# Fitting a minibinder to the lipoprotein Blc

How does a small protein grip a surface where greasy side chains lie among lysines and arginines? Nonpolar groups favor burial, while charges favor water or an opposite charge, and a binder has to accommodate both. That was the problem posed by this site on Blc, an outer membrane lipoprotein from Luteibacter yeojuensis.

Target sequence: MLAPLRALGKPGTAGRRGPVPRVAGLDIDRYMGHWYVIALIPTRPERGASNAVECYAKAPDGTIETRFRYRPAQSAKVKIIKARGFVRPESGAAVWGMRFIWPFRAQYVIAWLDPDYQSVIVARDKRDHVWIMARTPTLAPQAFDLMASRVAGMGYELARLERVRQTWPEAPEATH

The starting point was an acidic minibinder of 65 residues: EDEEEEEEEELEEFKRIIRKLAEKNGSKTVELPDGVVLDPDDDDDDFFEYFYLFVDLFPDFEYFQ

The predicted pose of the binder on its target:
């Protein structure tokens, strides 16, 4: 029996948990557009959802128009949730307040971003939810494993992480 | 289980918040930017979608009421 490696659990350093990372030097214009949700620790509406996509566009007033579209679990219908993102300028655009019901703003942190803006981890300081997103509907298995490892490194419980089925082109909405 | 009791308490608090917001604007409902209307007295699928989203993204909302 091998003894566990105790150096990884050194007190005071490994046990301290603060804010999730904030990406530096974010180019907000490059960040806009479509982001396919690859995996997440879901809110209840997102549990078992498929074809979840976030769409971002800058509004003239400097806020971000957001559309989150998905098919709920056990449903052929498409749901769309609109919100408005309020960028925190002191964060270098890495932290937004997301408002879907006035006046409440939910924390949205761009915690890791691929240098070519092809994949991203959106996180929250509470570690209650996280979104792994990409410009493409899938990630190669090795790329996904690396992203999941980053999420774990931020202090999330990976057992809660769910994959989102992405099937495109999408079948028409069924009402039968 | 115990989630049903907690959810019922959360639902009633959310409805109270929506009534308060509606009242502030002289209304019984809250209209959202996408045209969805939140009516705490006619809670349809859209109402519950926003209820769950709100509770999950604002887990401490009960303590500010």
């Amino acid at each position: 029996m091998l003894a566990p490696l105790r150096a990884l659990g050194k007190p005071g350093t490994a046990g301290r948990r603060g804010p999730v990372p904030r990406v530096a030097g974010l180019d907000i214009d490059r960040y806009m557009g479509h982001w396919y949700v690859i995996a997440l620790i879901p809110t209840r509406p997102e549990r078992g959802a498929s074809n979840a996509v976030e769409c971002y566009a800058k509004a003239p007033d400097g806020t971000i128009e957001t559309r989150f579209r998905y098919r709920p679990a056990q449903s052929a219908k498409v749901k769309i949730i609109k919100a408005r993102g309020f960028v925190r300028p002191e964060s270098g655009a890495a932290v937004w307040g997301m408002r879907f019901i006035w006046p409440f703003r939910a924390q949205y942190v761009i915690a890791w971003l691929d240098p070519d803006y092809q994949s991203v981890i959106v996180a929250r300081d509470k570690r209650d939810h996280v979104w792994i997103m990409a410009r493409t509907p899938t990630l190669a298995p090795q790329a996904f494993d690396l992203m999941a490892s980053r999420v774990a490194g931020m202090g999330y419980e990976l057992a809660r992480l769910e994959r989102v089925r992405q099937t495109w082109p999408e079948a028409p909405e069924a009402t039968h | 289980e115990d989630e049903e009791e907690e959810e019922e308490e959360e639902l009633e608090e959310f409805k109270r918040i929506i009534r308060k917001l509606a009242e502030k604007n002289g209304s019984k409902t809250v209209e959202l930017p996408d045209g969805v209307v939140l009516d705490p007295d006619d809670d349809d699928d859209d109402f519950f979608e926003y209820f769950y989203l709100f509770v999950d993204l604002f887990p401490d909302f009960e303590y500010f009421q």

None of these binders was made or assayed, so every structure and outcome here is a prediction.

The binder's second helix lay across the site, while its first helix and two strands met the target loop spanning Phe100 to Phe104. Each step put mutations into the template, meaning the best binder so far, and was judged against it.

## 1. Binder positions 32, 33 and 50

With Leu32 to Ile, Pro33 to Arg and Tyr50 to Leu, the model found binding far less likely. Leu32 had rested on the target's Ile101, and Tyr50 on Ile81, Phe100 and Ile101. Losing that broad ring may have hurt, but no reliable pose emerged to show it.

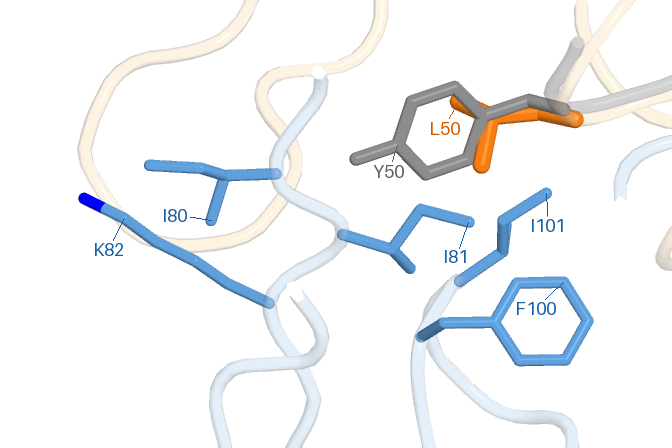
Tyr50 to Leu near target Ile81, Phe100 and Ile101, with the old side chain gray, the new one orange and target residues blue. In every panel, a dashed line is a polar contact in that particular model; the text goes by what most predictions agree on, which may be fewer bonds.

## 2. Binder positions 14 and 57

Phe14 to Leu with Leu57 to Val also made predicted binding much less likely. Phe14 had touched the target's Ile101, and Leu57 had nestled among Thr43, Phe100, Ala106 and Arg124. Both replacements were smaller and perhaps left gaps, although the model could not place this binder confidently.

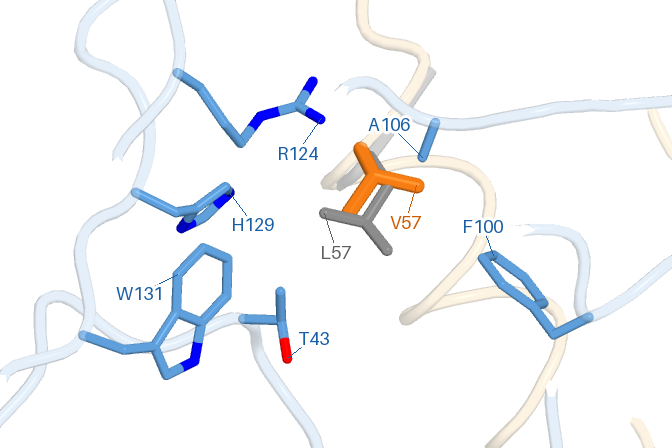
Leu57 to Val amid target Thr43, Phe100, Ala106 and Arg124.

## 3. Binder positions 33 and 49

Pro33 to Leu and Glu49 to Leu gave a design more likely to bind, by the model, and it became the template. In its loop, Pro33 had only grazed the target's Phe100, whereas leucine lay against Lys82 and Ala83. On the second helix, Leu49 gave up glutamate's hydrogen bond to target Tyr70 and salt bridge to Lys79, but still met Pro45, Lys79 and Ile81. That largely nonpolar setting plausibly suited leucine better than a carboxylate.

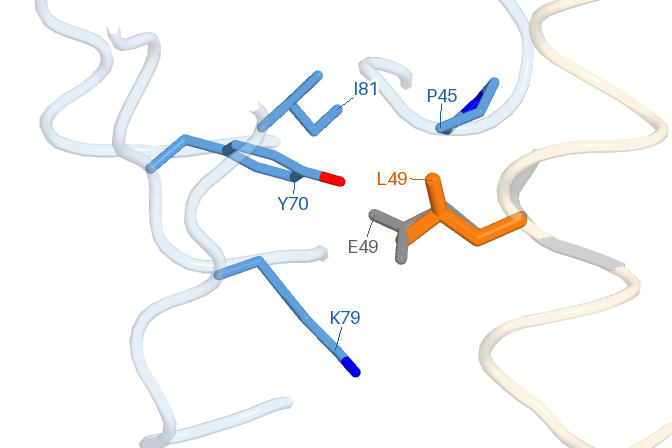
Glu49 to Leu beside target Pro45, Tyr70, Lys79 and Ile81, with the old binder laid onto the new pose.

## 4. Binder positions 2 and 44

Asp2 to Ser and Asp44 to Asn left the predicted chance of binding about the same, so the template stayed. Neither loop position had a lasting target contact before or after, which probably made these charges dispensable.

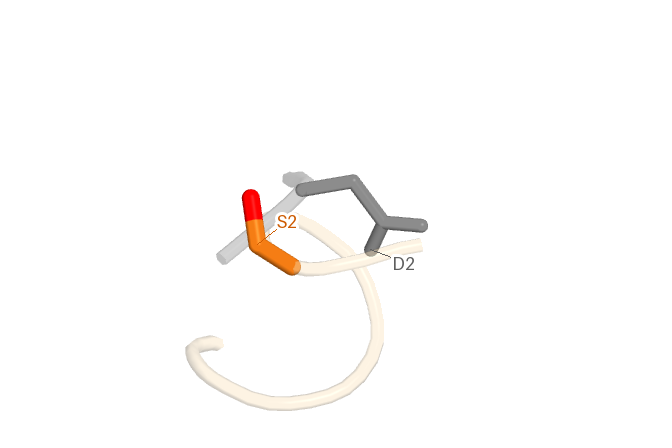
Asp2 to Ser, with no target residue close enough to draw.

## 5. Binder positions 33, 46 and 59

After Leu33 to Ala, Asp46 to Ala and Pro59 to Gly, binding was far less likely in the model. The shortened side chains lost their hold on target Lys82 and Ala83, the salt bridge to Lys79, and most of the contact with Lys126, respectively. The pose shifted too, perhaps because several supports went together.

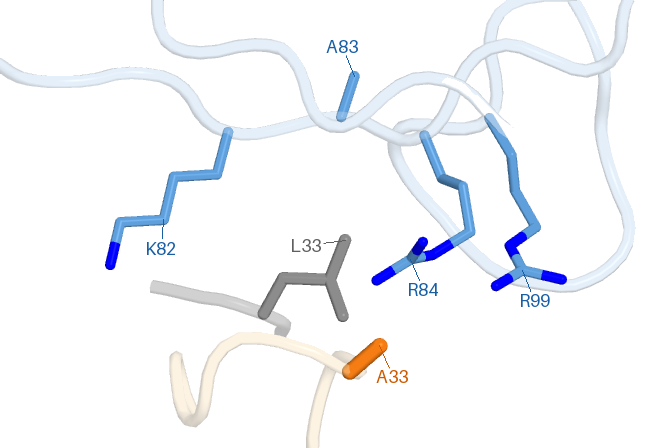
Leu33 to Ala near target Lys82, Ala83 and Arg99.

## 6. Binder positions 33 and 58

Leu33 to Lys with Phe58 to Leu lowered the modelled likelihood of binding. Lys33 traded leucine's packing for a place near the target's Arg84, where like charges would repel. Leu58 kept the ring's partners, target Phe100, Phe104, Arg105 and Ala106, but offered them less surface. Either mutation could have been responsible.

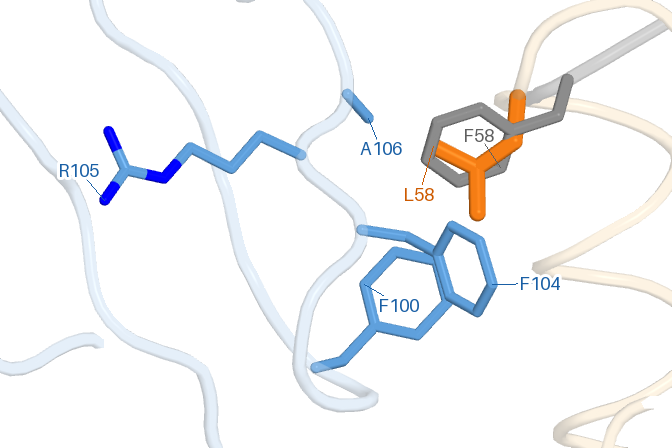
Phe58 to Leu against target Phe100, Phe104, Arg105 and Ala106.

## 7. Binder positions 34 and 49

The model rated a design with Asp34 to Thr and Leu49 to Lys far less likely to bind. It found no dependable pose, so the explanation rested on the template: one mutation removed an acid beside the target's Lys82, and the other put a positive charge beside Lys79. Both plausibly worsened the charge match.

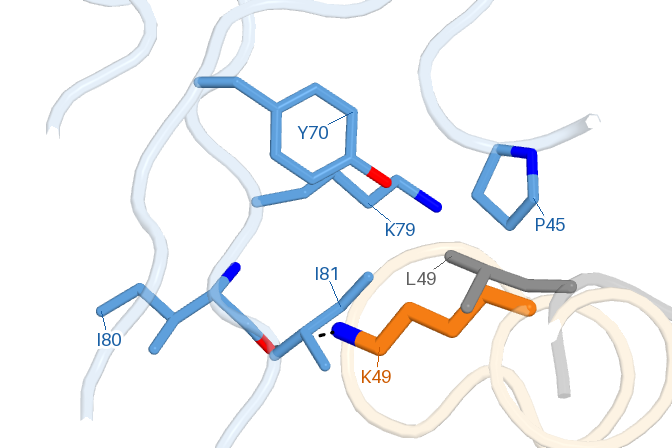
Leu49 to Lys near target Pro45, Lys79 and Ile81.

## 8. Binder positions 32 and 63

Leu32 to Phe and Tyr63 to Arg sharply reduced the predicted likelihood of binding. The new ring on the first strand reached target Phe100 as well as Ile101, but the binder's Phe14 lost Ile101, suggesting crowding. Position 63 made no steady contact either way, and the contacts did not fully explain so large a drop.

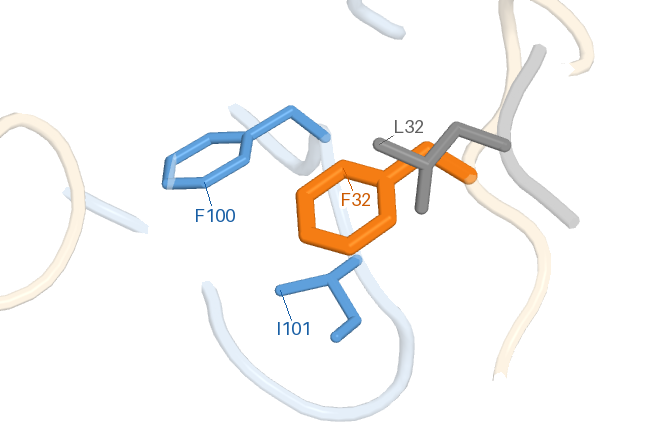
Leu32 to Phe beside target Phe100 and Ile101.

## 9. Binder positions 10, 34 and 58

Glu10 to Trp, Asp34 to Tyr and Phe58 to Tyr left the design much less likely to bind, by the model. Tyr34 still touched target Lys82, but the pose moved. Position 10, previously free, met Leu5, Arg6 and Leu8 near the target's N-terminus, and Tyr58 abandoned the Phe100 and Phe104 patch for Leu5. These new contacts apparently made poor substitutes.

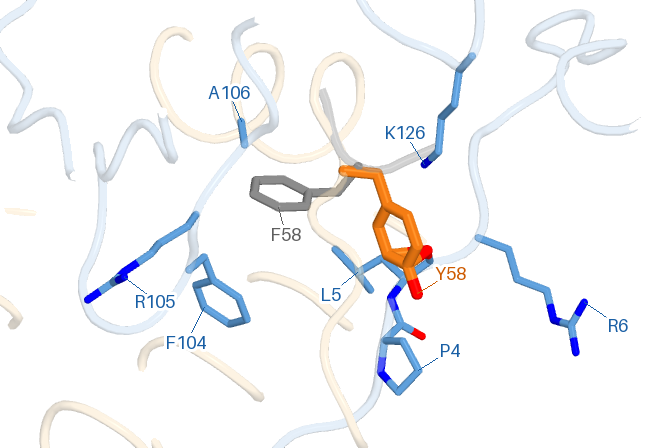
Phe58 to Tyr with target Leu5, Phe104, Arg105 and Ala106.

## 10. Binder positions 32 and 54

Predicted binding became far less likely with Leu32 to Arg and Phe54 to Val. Arg32 hydrogen-bonded to the target backbone at Lys82 and Phe100 but left Ile101, as did the binder's Phe14. Val54 kept target Phe104 and lost Phe100. The hydrogen bonds seemingly could not repay the lost packing.

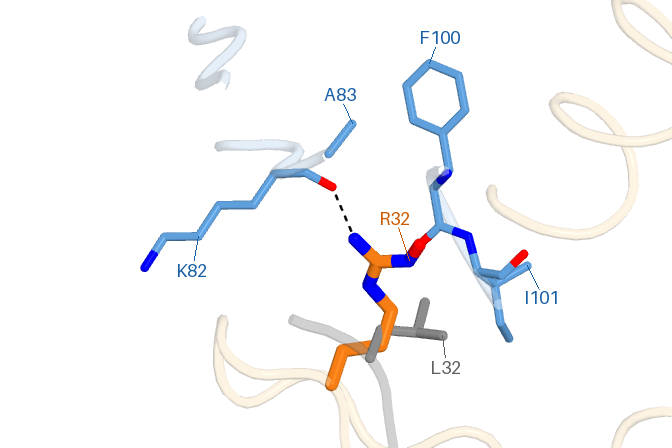
Leu32 to Arg among target Lys82, Ala83, Phe100 and Ile101.

## 11. Binder positions 33 and 60

Leu33 to Pro with Asp60 to Gly was about as likely to bind as the template, by the model, and was not kept. Proline again only brushed target Phe100, and the binder's Glu62 took over Asp60's salt bridge to Lys126. Since undoing Leu33 cost little here, Leu49 may have supplied most of the gain in step 3.

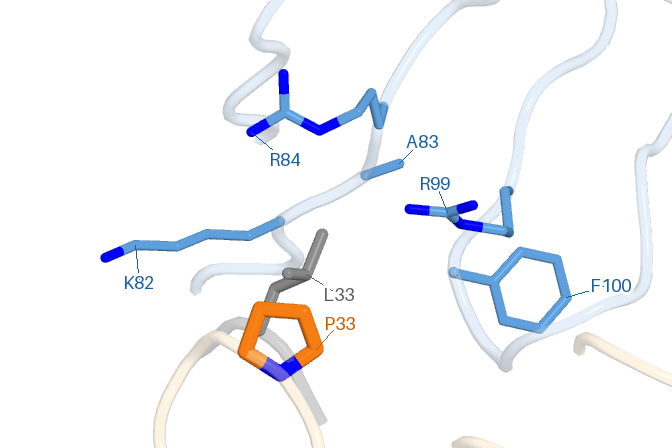
Leu33 to Pro near target Lys82, Ala83 and Phe100.

## 12. Binder positions 57 and 60

Leu57 to Asp and Asp60 to Trp made the design far less likely to bind in the model. Asp57 gained a salt bridge to target Arg124, but lost Thr43 and set a charge against Phe100 and Ala106, probably at a high cost in stripped water. Trp60 found no steady partner, and Glu62 again paired with target Lys126.

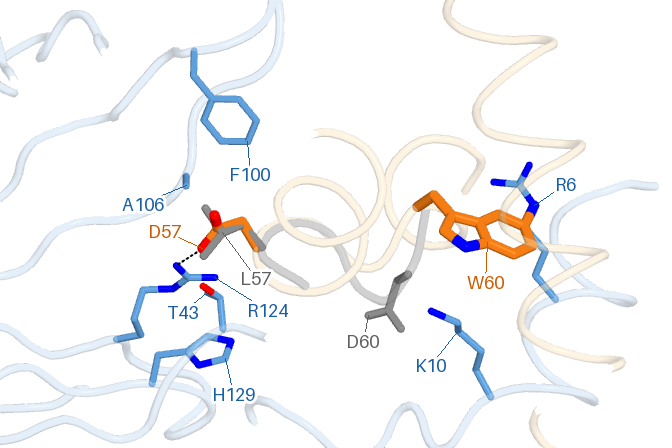
Leu57 to Asp and Asp60 to Trp, with target Thr43, Phe100, Ala106 and Arg124.

## 13. Binder positions 3, 14 and 53

For Glu3 to Gln, Phe14 to Arg and Leu53 to Tyr, the model judged binding much less likely. Glu3 had been free of the target, but Phe14 had covered Ile101, and Leu53 had fitted among Thr43, Ile81 and Phe100. Charge at 14 or bulk at 53 might have disrupted these contacts; the pose was too uncertain to tell.

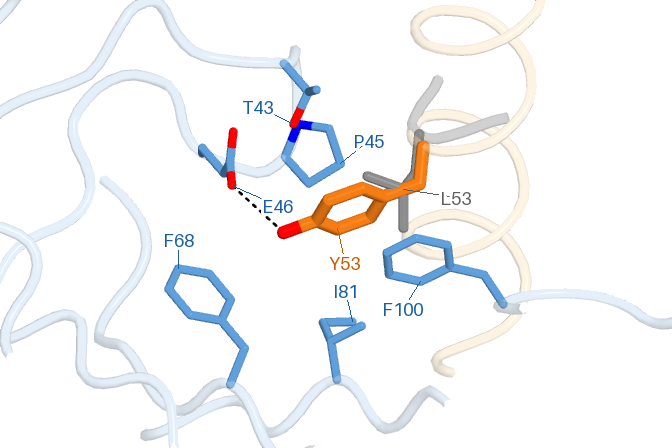
Leu53 to Tyr among target Thr43, Pro45, Ile81 and Phe100.

## 14. Binder positions 6 and 63

Glu6 to Gln and Tyr63 to Asp scarcely changed the predicted chance of binding, and the template stood. Only a glancing contact between binder Glu6 and target Arg6 disappeared, while position 63 still had no steady partner.

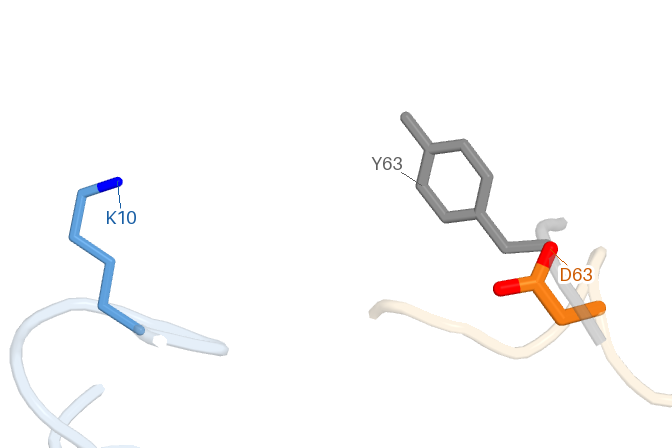
Tyr63 to Asp, with target Lys10.

## 15. Binder positions 17, 21 and 57

Ile17 to Leu, Leu21 to Ile and Leu57 to Phe produced a design more likely to bind, by the model, and all three were kept. The first-helix swaps preserved contacts with target Phe104 and Trp102, respectively. Phe57 lost leucine's backbone hydrogen bond to Arg124, but retained its packing partners and also reached Trp131. Fuller occupation of that pocket was a plausible explanation, though no variant isolated it.

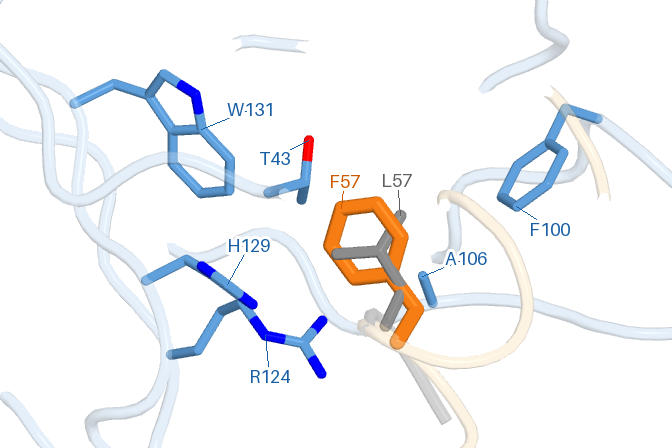
Leu57 to Phe among target Thr43, Phe100, Ala106, Arg124 and Trp131.

## What Blc wanted from a binder

The best design combined steps 3 and 15. It had a confidently modelled interface and was predicted more likely to bind than the start.

Final sequence: EDEEEEEEEELEEFKRLIRKIAEKNGSKTVELLDGVVLDPDDDDDDFFLYFYLFVDFFPDFEYFQ

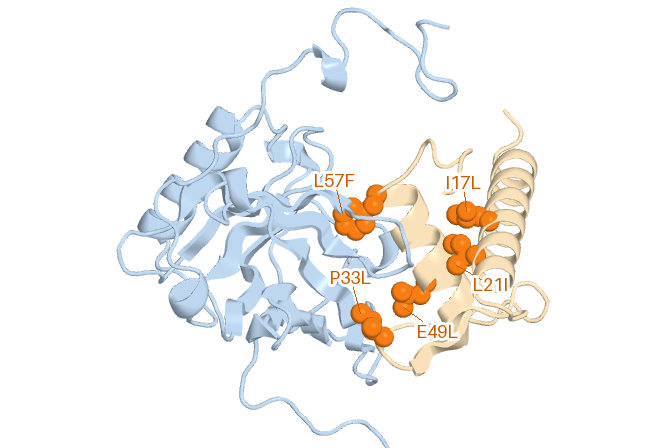
The final complex, with the target pale blue, the binder pale orange and side chains that differ from the start as orange spheres.

The predictions favored a nonpolar face on the binder's second helix: leucines at 49 and 53 against target Pro45 and Ile81, and aromatic rings at 50, 54, 57 and neighboring 58 around target Phe100. Binder Phe14, Leu17 and Ile21 covered target Ile101, Phe104 and Trp102, and leucine was preferred at 32. Around this core, binder Asp46 and Asp56 paired with target Lys79 and Arg44, while positions 2, 6, 44 and 63 tolerated polar replacements.

Most mutations came in groups, so individual blame remained uncertain. Still, the predictions argued against shrinking core side chains, crowding position 32, placing positive charges beside the target's own, and trading nonpolar packing for a buried salt bridge.